# Mutating an antibody Fv against a mimivirus KilA-N domain

The target is the KilA-N domain of the putative KilA-N domain-containing protein R878 from Acanthamoeba polyphaga mimivirus.

Target sequence: NYSKGKFGNFHVVIMKKNGYMNATKLCDNISNKYKNKKFKHWNENKNSKELIEELSNFLKLPKNELIILKKGGTNTEIRGSYAHPVLITHIAYWISPKFAVRIGFCMEEW

Starting Fv, numbered sequentially along each chain: VH: QVQLVQSGAEVKKPGSSVKVSCKASGGYFFAGNIHWVRQAPGQGLEWMGEIVPLLDTTDYNQRFKGRVTITADESTSTAYMELSSLRSEDTAVYYCARTGGPFLGFALAIWGQGTLVTVSS VL: DIVMTQTPLSLSVTPGQPASISCRSSQSLVDSFGDNDLHWYLQKPGQSPQLLIYEASNRFSGVPDRFSGSGSGTDFTLKISRVEAEDVGVYYCMQSIQKPRTFGQGTKLEIK

Predicted starting complex, target first:
């Protein structure tokens, strides 16, 4: 059900059925380097809410299908919010422009 | 196709340091983790440490007791491994290797050609 | 440190015959995703190691289908269904479930 990747302490966890990436883990894995960059902080920003609304309108999908929360169960490595790939590019930019450039090219190579 | 090209062979005296370079080409330097693995003559493979260029974090094999330092220079797409306080037992071929991306796990998919470091008095 | 034990340490095979190499770990290599963090490499004479099998059973790109990996937990096997001259070299298993990464001692494969 999930694809995984490991770069030292960096995890890429992807939901196989839709290609959505675990944004919670993405942000958590880099928090030591990019202070206070947690997914829930991004998700509460005014600009982020506007982006999600626009993507929802564009794709004709409700917001709960653009960001899917996986909670519960015993496997903590898969817990978190899984976000549509368009949102991942914006989360990376919010973290930092330097990170966004690198992760964008990593995703292209992957 | 990503390729890793290492610096040339070196002959060093005991007590000195060596710094081996590993230049990546044909791909994105930060798309995989860079590991250093050595092989003494006639012996097996020994993991020395890694750097995660995307996060600029390192981890080292405790066996080297802080003698190893791994760094990266993104502007030149080059990783470095420096081993200090050299001993004759450090005579080995030193390899850099890179993971192939997240979906190959932590398998070392891409290897440099190796750098012979000879430590002799 | 996780100890990786390979058997045999040396193997001499007639071309066209099968070969089998065992790798055992001192601890389970099953990660939180259910994958075995065990990889196989071949080091041909005078060359760098090259990846053959990742995560116990997956052939790396370009590796012939005569190579197969199996096993789970602590006990793993690399098989070559019909050995060819180009398969000569030393085979290593490596665990990546924890740091430091550790390799088996190597298994030297020679042609009779």
């Amino acid at each position: 059900n999930y694809s995984k990747g490991k770069f030292g302490n960096f995890h890429v966890v992807i939901m196989k059925k839709n290609g959505y990436m675990n944004a919670t883990k993405l942000c958590d894995n880099i928090s030591n380097k990019y202070k206070n960059k947690k997914f829930k902080h991004w998700n509460e920003n005014k600009n982020s809410k506007e982006l999600i609304e626009e993507l929802s309108n564009f794709l004709k999908l409700p917001k709960n299908e653009l960001i899917i929360l996986k909670k519960g169960g015993t496997n903590t490595e898969i817990r978190g919010s899984y976000a549509h790939p368009v949102l991942i590019t914006h989360i990376a930019y919010w973290i930092s422009p330097k990170f966004a450039v690198r992760i964008g090219f990593c995703m292209e190579e992957w | 196709q990503v390729q890793l090209v290492q610096s040339g062979a070196e002959v060093k005296k005991p007590g000195s340091s060596v710094k081996v370079s590993c230049k990546a080409s044909g791909g994105y330097f930060f798309a995989g983790n860079i590991h250093w693995v050595r092989q003494a003559p006639g012996q097996g493979l020994e993991w020395m440490g890694e750097i995660v260029p995307l996060l600029d974090t390192t981890d080292y094999n405790q066996r080297f007791k802080g003698r190893v330092t791994i760094t990266a220079d993104e502007s030149t797409s080059t990783a470095y491994m420096e081993l200090s306080s050299l001993r004759s037992e450090d005579t080995a071929v030193y390899y850099c290797a890179r993971t192939g991306g997240p979906f190959l796990g932590f398998a070392l998919a891409i290897w440099g050609q190796g750098t012979l470091v000879t430590v002799s008095s | 440190d996780i100890v990786m034990t390979q058997t045999p340490l040396s193997l001499s095979v007639t071309p066209g015959q099968p070969a089998s190499i065992s790798c055992r770990s001192s601890q389970s290599l099953v990660d939180s995703f259910g994958d075995n963090d065990l990889h196989w490499y071949l080091q041909k004479p005078g060359q760098s190691p090259q990846l053959l099998i990742y995560e116990a059973s997956n052939r790396f790109s370009g590796v012939p289908d005569r190579f197969s990996g199996s096993g789970s937990g602590t006990d793993f096997t690399l098989k070559i269904s019909r050995v060819e001259a180009e398969d000569v070299g030393v085979y290593y298993c490596m665990q990546s479930i924890q740091k430091p990464r550790t390799f088996g001692q190597g298994t030297k494969l020679e042609i009779k």

Every structure and change in binding described here is computed, not measured.

## 1. VH Leu54 to Tyr

VH Leu54, in CDR-H2, becomes Tyr. The starting Fv has no reliable pose, so the leucine's contacts are unknown. According to the prediction, the mutation makes the binder no better or worse at holding the target. The pose stays uncertain, and the starting design remains the parent.

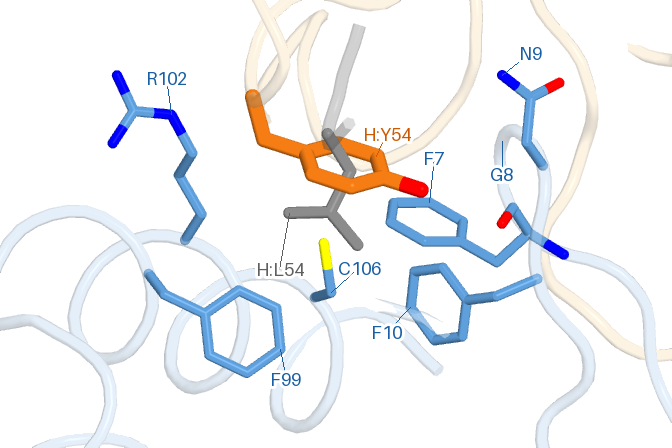
VH Leu54 to Tyr, with the old side chain gray, the new one orange, and target residues including Phe7, Phe10 and Arg102 blue. Each close-up shows one of several predicted models, with close polar atoms joined by dashes; a bond that most other predictions lack is treated as absent in the text.

## 2. VH Asn33 to Val

VH Asn33, in CDR-H1 and likewise without known contacts, becomes Val. This mutant is predicted to outperform the parent. A credible pose emerges, with the valine against target Phe7, whose ring probably suits a small hydrophobic neighbor better than a polar amide. The mutant becomes the parent.

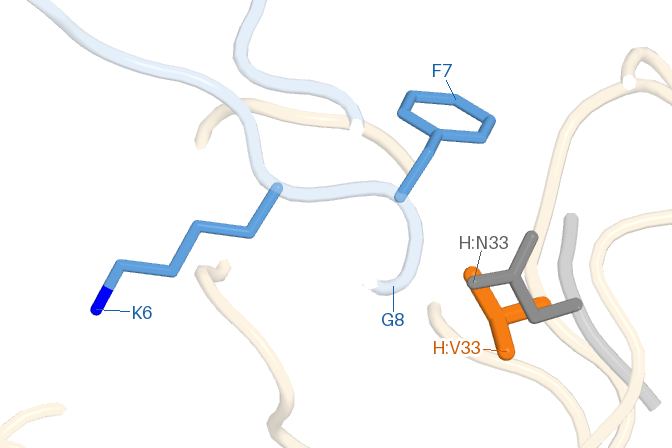
VH Asn33 to Val, with target Lys6, Phe7 and Gly8.

## 3. VH Val52 to Tyr

VH Val52, a CDR-H2 residue that also touches target Phe7, becomes Tyr. In this model, the mutation appears to leave the binder worse at binding the target. The pose turns uncertain, perhaps because there is no room for a ring. Valine stays.

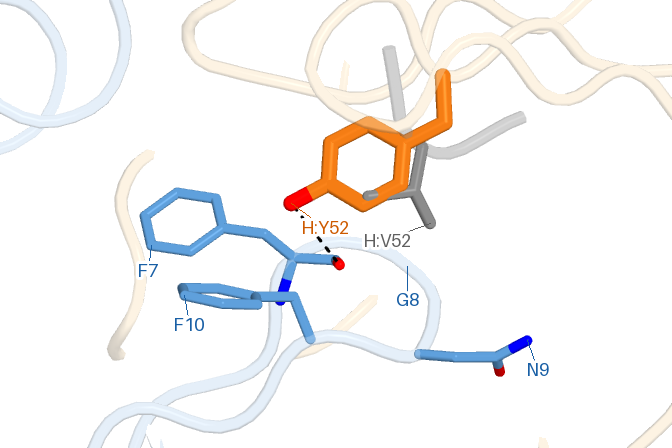
VH Val52 to Tyr, with target Phe7, Gly8, Asn9 and Phe10.

## 4. VH Pro102 to Tyr

VH Pro102, in CDR-H3, rests against target Gly5, Phe7 and Trp110. Changing it to Tyr is predicted to weaken the binder's hold. The mutant cannot be placed reliably; added bulk or loss of proline's backbone constraint could be responsible. Proline stays.

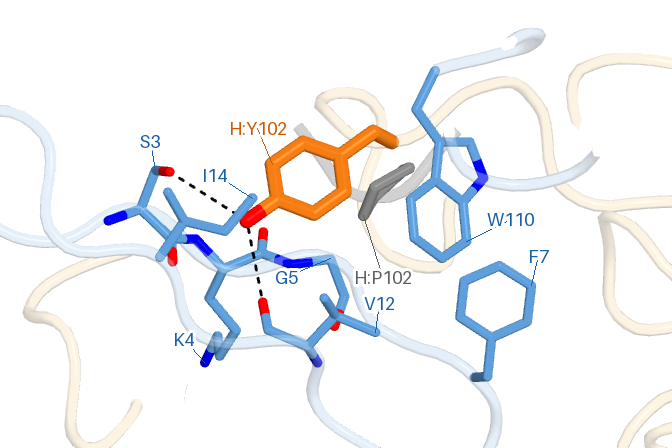
VH Pro102 to Tyr, with target residues including Gly5, Phe7 and Trp110.

## 5. VH Phe106 to Trp and VL Phe33 to Trp

VH Phe106, in CDR-H3, touches target Lys6 and Gly8, while VL Phe33, in CDR-L1, touches target Lys4, Val13 and Glu77. With both changed to Trp, the binder outperforms the parent in the prediction.

VH Trp106 keeps only target Lys6. VL Trp33 keeps its predecessor's partners, adds target His11 and Ile78, and forms a hydrogen bond to His11 and a backbone hydrogen bond with Lys4. Indole offers more surface than a phenyl ring, plus an NH donor, which may explain the gain, though neither mutation is tested alone. Both are carried forward.

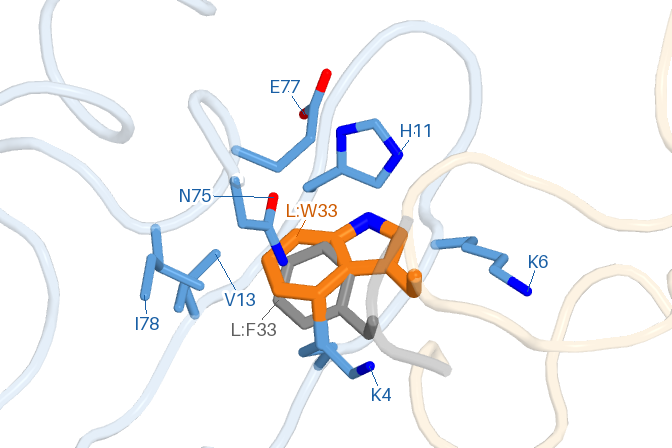
VL Phe33 to Trp, with target residues including Lys4, His11, Val13, Glu77 and Ile78.

## 6. VH Gly32 to Leu

VH Gly32, in CDR-H1, only grazes target Phe7. In this model, changing it to Leu appears to leave the binder far worse at binding. No dependable pose remains, and the loop may need glycine's small size or unusual backbone angles. The parent is unchanged.

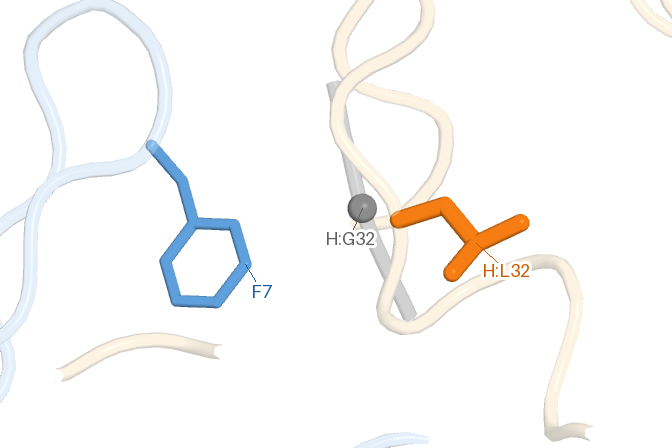
VH Gly32 to Leu, with target Phe7.

## 7. VH Phe30 to Asp and VH Pro102 to His

VH Phe30, in CDR-H1, lies against target helix residues Arg102, Phe105 and Cys106. VH Pro102 now touches target Gly5, Lys6, Phe7, Val12 and Trp110, with a backbone-to-backbone hydrogen bond to Lys6. According to the prediction, changing them to Asp and His respectively makes the binder worse at holding the target.

The pose shifts. The aspartate forms a salt bridge with target Arg102 but loses Phe105 and Cys106. The histidine bonds to the backbone of target Lys6 and meets Cys106 and Glu109. The new interactions seem not to repay the lost nonpolar packing, but either mutation could be responsible. Neither is kept.

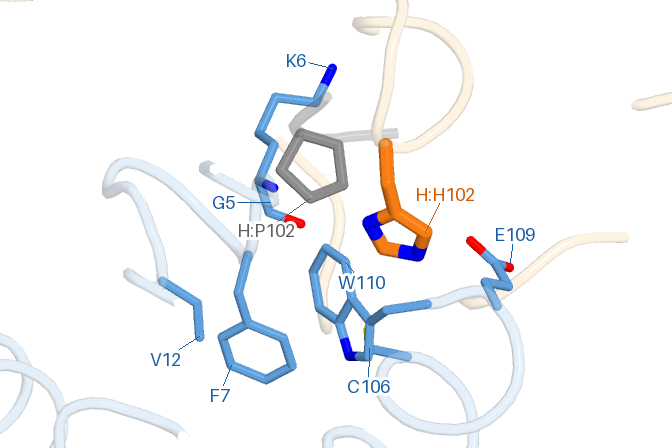
VH Pro102 to His, with target residues including Lys6, Cys106, Glu109 and Trp110.

## 8. VH Gly101 to Phe and VH Phe103 to Arg

In CDR-H3, VH Gly101 just brushes target Trp110, and VH Phe103 lies along target Ser3, Lys4 and Gly5. They become Phe and Arg respectively. The binder bearing both is predicted to outperform the parent.

In a shifted pose, the new phenylalanine covers target Cys106 and Glu109, and the arginine makes a backbone hydrogen bond with target Lys6. VH Ala31 gains a backbone bond to target Gly8, although CDR-H1 gives up some helix contacts. The benefit may come from either mutation or from the rearrangement. Both are kept.

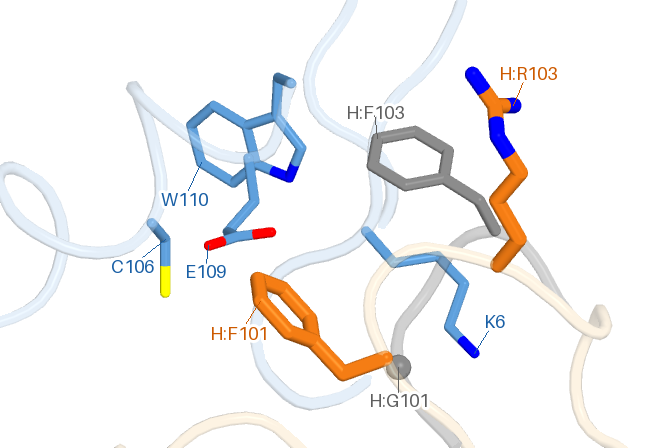
VH Gly101 to Phe and VH Phe103 to Arg, with the old binder laid onto the new pose beside target Lys6, Cys106, Glu109 and Trp110.

## 9. VH Phe30 to Asp and VH Ala31 to Asn

VH Phe30 now touches target Phe7, Arg102 and Cys106, and VH Ala31 pairs its backbone with target Gly8. They become Asp and Asn respectively. Modelled binding is far worse, and the pose becomes unreliable. Polar groups may be poorly tolerated beside this partly hydrophobic patch, though the two effects cannot be separated. Both are dropped.

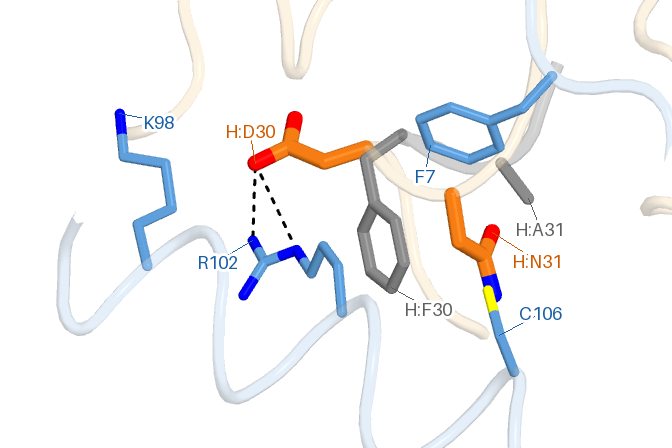
VH Phe30 to Asp and VH Ala31 to Asn, with target Phe7, Lys98, Arg102 and Cys106.

## 10. VH Leu54 to His

VH Leu54, now seated against target Phe7 and Arg102, becomes His. The prediction has the binder holding the target far less well. Histidine keeps both partners and adds a backbone hydrogen bond with target Lys33, while VH Glu74 gains a salt bridge to target Lys98.

Those contacts do not explain the drop. The cost may lie in CDR-H1, where VH Phe30 loses target Phe7 and Cys106, and VH Ala31 loses its bond to target Gly8. Leucine stays.

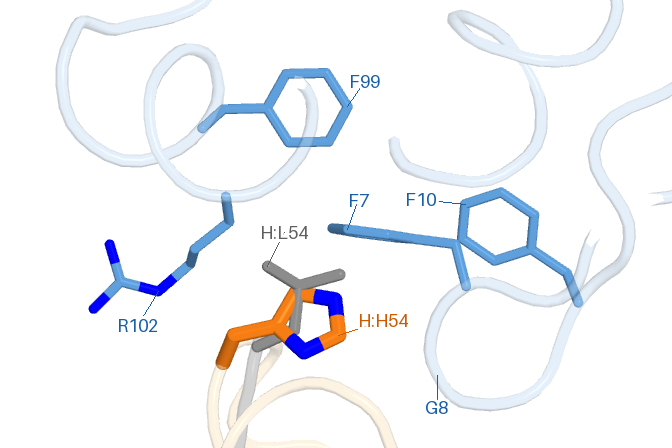
VH Leu54 to His, with target residues including Phe7, Gly8 and Arg102.

## 11. VH Val33 to Asn and VL Trp33 to Phe

VH Val33 now touches target Asn9, while VL Trp33 contacts target Lys4, His11, Val13, Glu77 and Ile78. They revert to Asn and Phe respectively. This mutant falls far short of the parent in the prediction and has no trustworthy pose. That fits the earlier gains at these positions, without showing which reversion costs more. The parent stands.

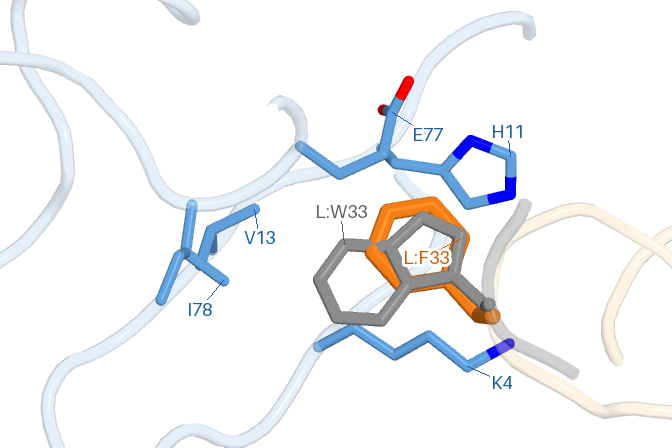
VL Trp33 to Phe, with target Lys4, His11, Val13, Glu77 and Ile78.

## 12. VH Tyr28 to Leu

VH Tyr28, in CDR-H1, touches target Phe105. In this model, changing it to Leu appears to leave the binder better at binding. Leucine reaches target Phe105, Cys106 and Glu109, and VH Phe30 trades target Phe7 for Phe105. The smaller, branched side chain probably lets the loop fit the helix more closely. This mutant becomes the parent.

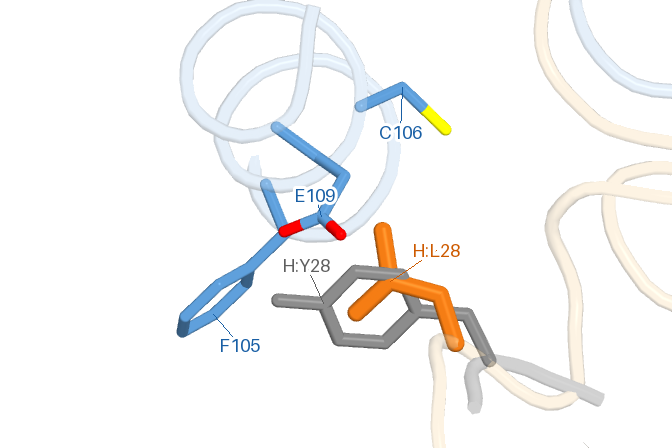
VH Tyr28 to Leu, with target Phe105, Cys106 and Glu109.

## 13. VH Pro102 to Val

VH Pro102, which touches target Trp110 and shares a backbone hydrogen bond with target Lys6, becomes Val. According to the prediction, the binder's hold is far worse. Valine only skims target Lys6, Glu109 and Trp110, and VH Leu28 loses its helix contacts. As with Tyr and His here, losing proline's ring may disturb a loop shape that helps position the Fv. Proline is retained.

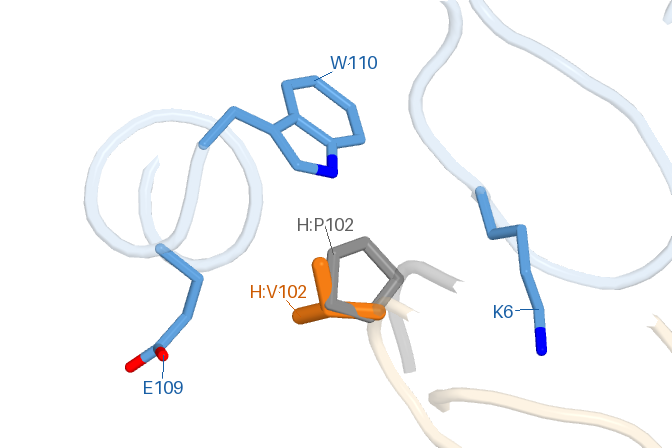
VH Pro102 to Val, with target Lys6, Glu109 and Trp110.

## 14. VL Trp33 to Thr

VL Trp33, hydrogen-bonded to target His11 and spanning Lys4, Val13, Glu77 and Ile78, becomes Thr. The mutant is predicted to underperform the parent by a wide margin. Its placement is uncertain, but threonine is probably too short to cover this patch. Tryptophan stays.

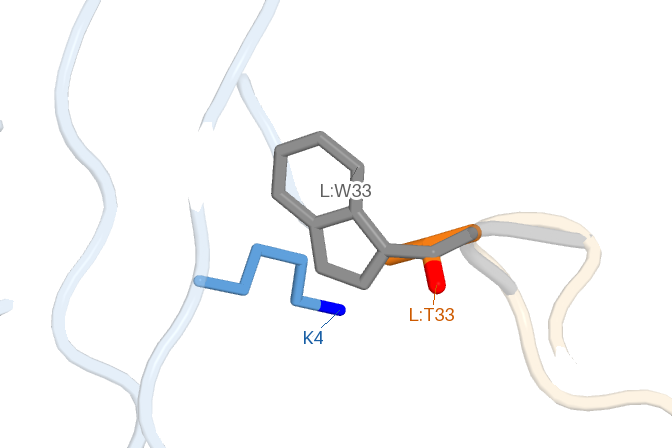
VL Trp33 to Thr, with the old binder laid onto the new pose beside target Lys4.

## 15. VH Phe101 to Ser

VH Phe101, which touches target Lys6, Phe7, Cys106 and Glu109, becomes Ser. In this model, the binder appears far worse at binding, and no convincing pose survives. The ring likely bridges the target's strand and helix in a way that a small polar side chain cannot. Phenylalanine stays.

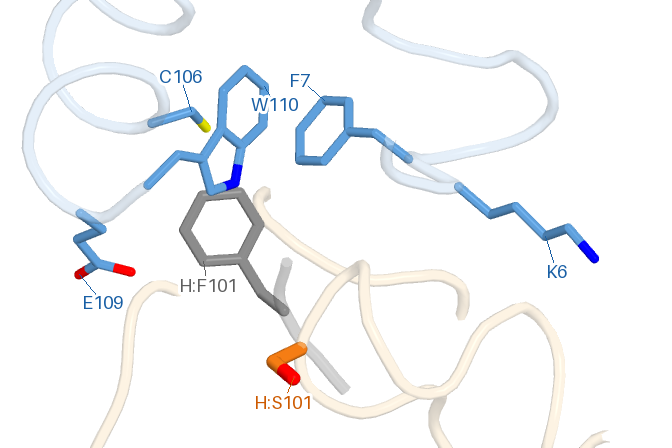
VH Phe101 to Ser, with target Lys6, Phe7, Cys106, Glu109 and Trp110.

## What this target wants from a binder

The best design is mutant 12, which differs from the start in carrying VH Leu28, Val33, Phe101, Arg103 and Trp106, and VL Trp33. It is predicted to bind far better than the starting Fv, with moderate confidence in its interface.

Its sequence: VH: QVQLVQSGAEVKKPGSSVKVSCKASGGLFFAGVIHWVRQAPGQGLEWMGEIVPLLDTTDYNQRFKGRVTITADESTSTAYMELSSLRSEDTAVYYCARTGFPRLGWALAIWGQGTLVTVSS VL: DIVMTQTPLSLSVTPGQPASISCRSSQSLVDSWGDNDLHWYLQKPGQSPQLLIYEASNRFSGVPDRFSGSGSGTDFTLKISRVEAEDVGVYYCMQSIQKPRTFGQGTKLEIK

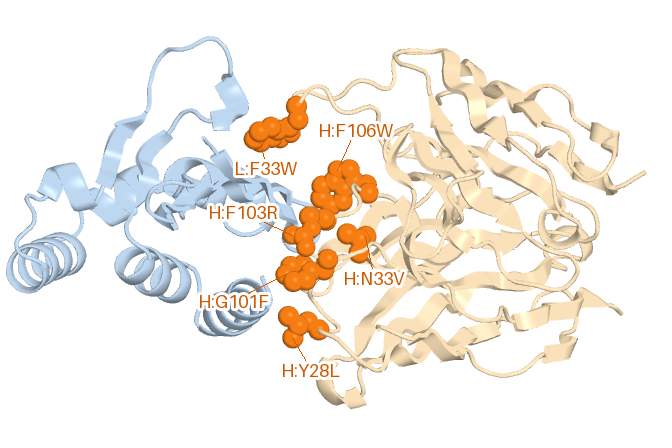
The whole final complex, with the target pale blue, the binder pale orange, and side chains that differ from the start as orange spheres.

The predictions favor hydrophobic cover for the target helix from Arg102 to Glu109, supplied by VH Leu28, Phe30 and Phe101. They also favor a large aromatic with a hydrogen-bond donor, VL Trp33, beside target His11.

Along target Lys6 to Phe10, they favor compact aliphatic side chains, VH Val33, Val52 and Leu54, together with backbone hydrogen bonds from VH Ala31 to target Gly8 and from CDR-H3 to target Lys6. VH Arg103 and Trp106 also contact this stretch, but their individual value is untested, as is that of the salt bridges from VH Glu74 to target Arg102 and VL Asp35 to target Lys4.

The predictions argue against replacing VH Pro102, adding bulk at VH Gly32 or Val52, putting His at VH position 54, or shrinking VH Phe101 or VL Trp33 to small polar residues. They also disfavor Asp at VH position 30, even when it forms a salt bridge, though that evidence comes only from double mutants.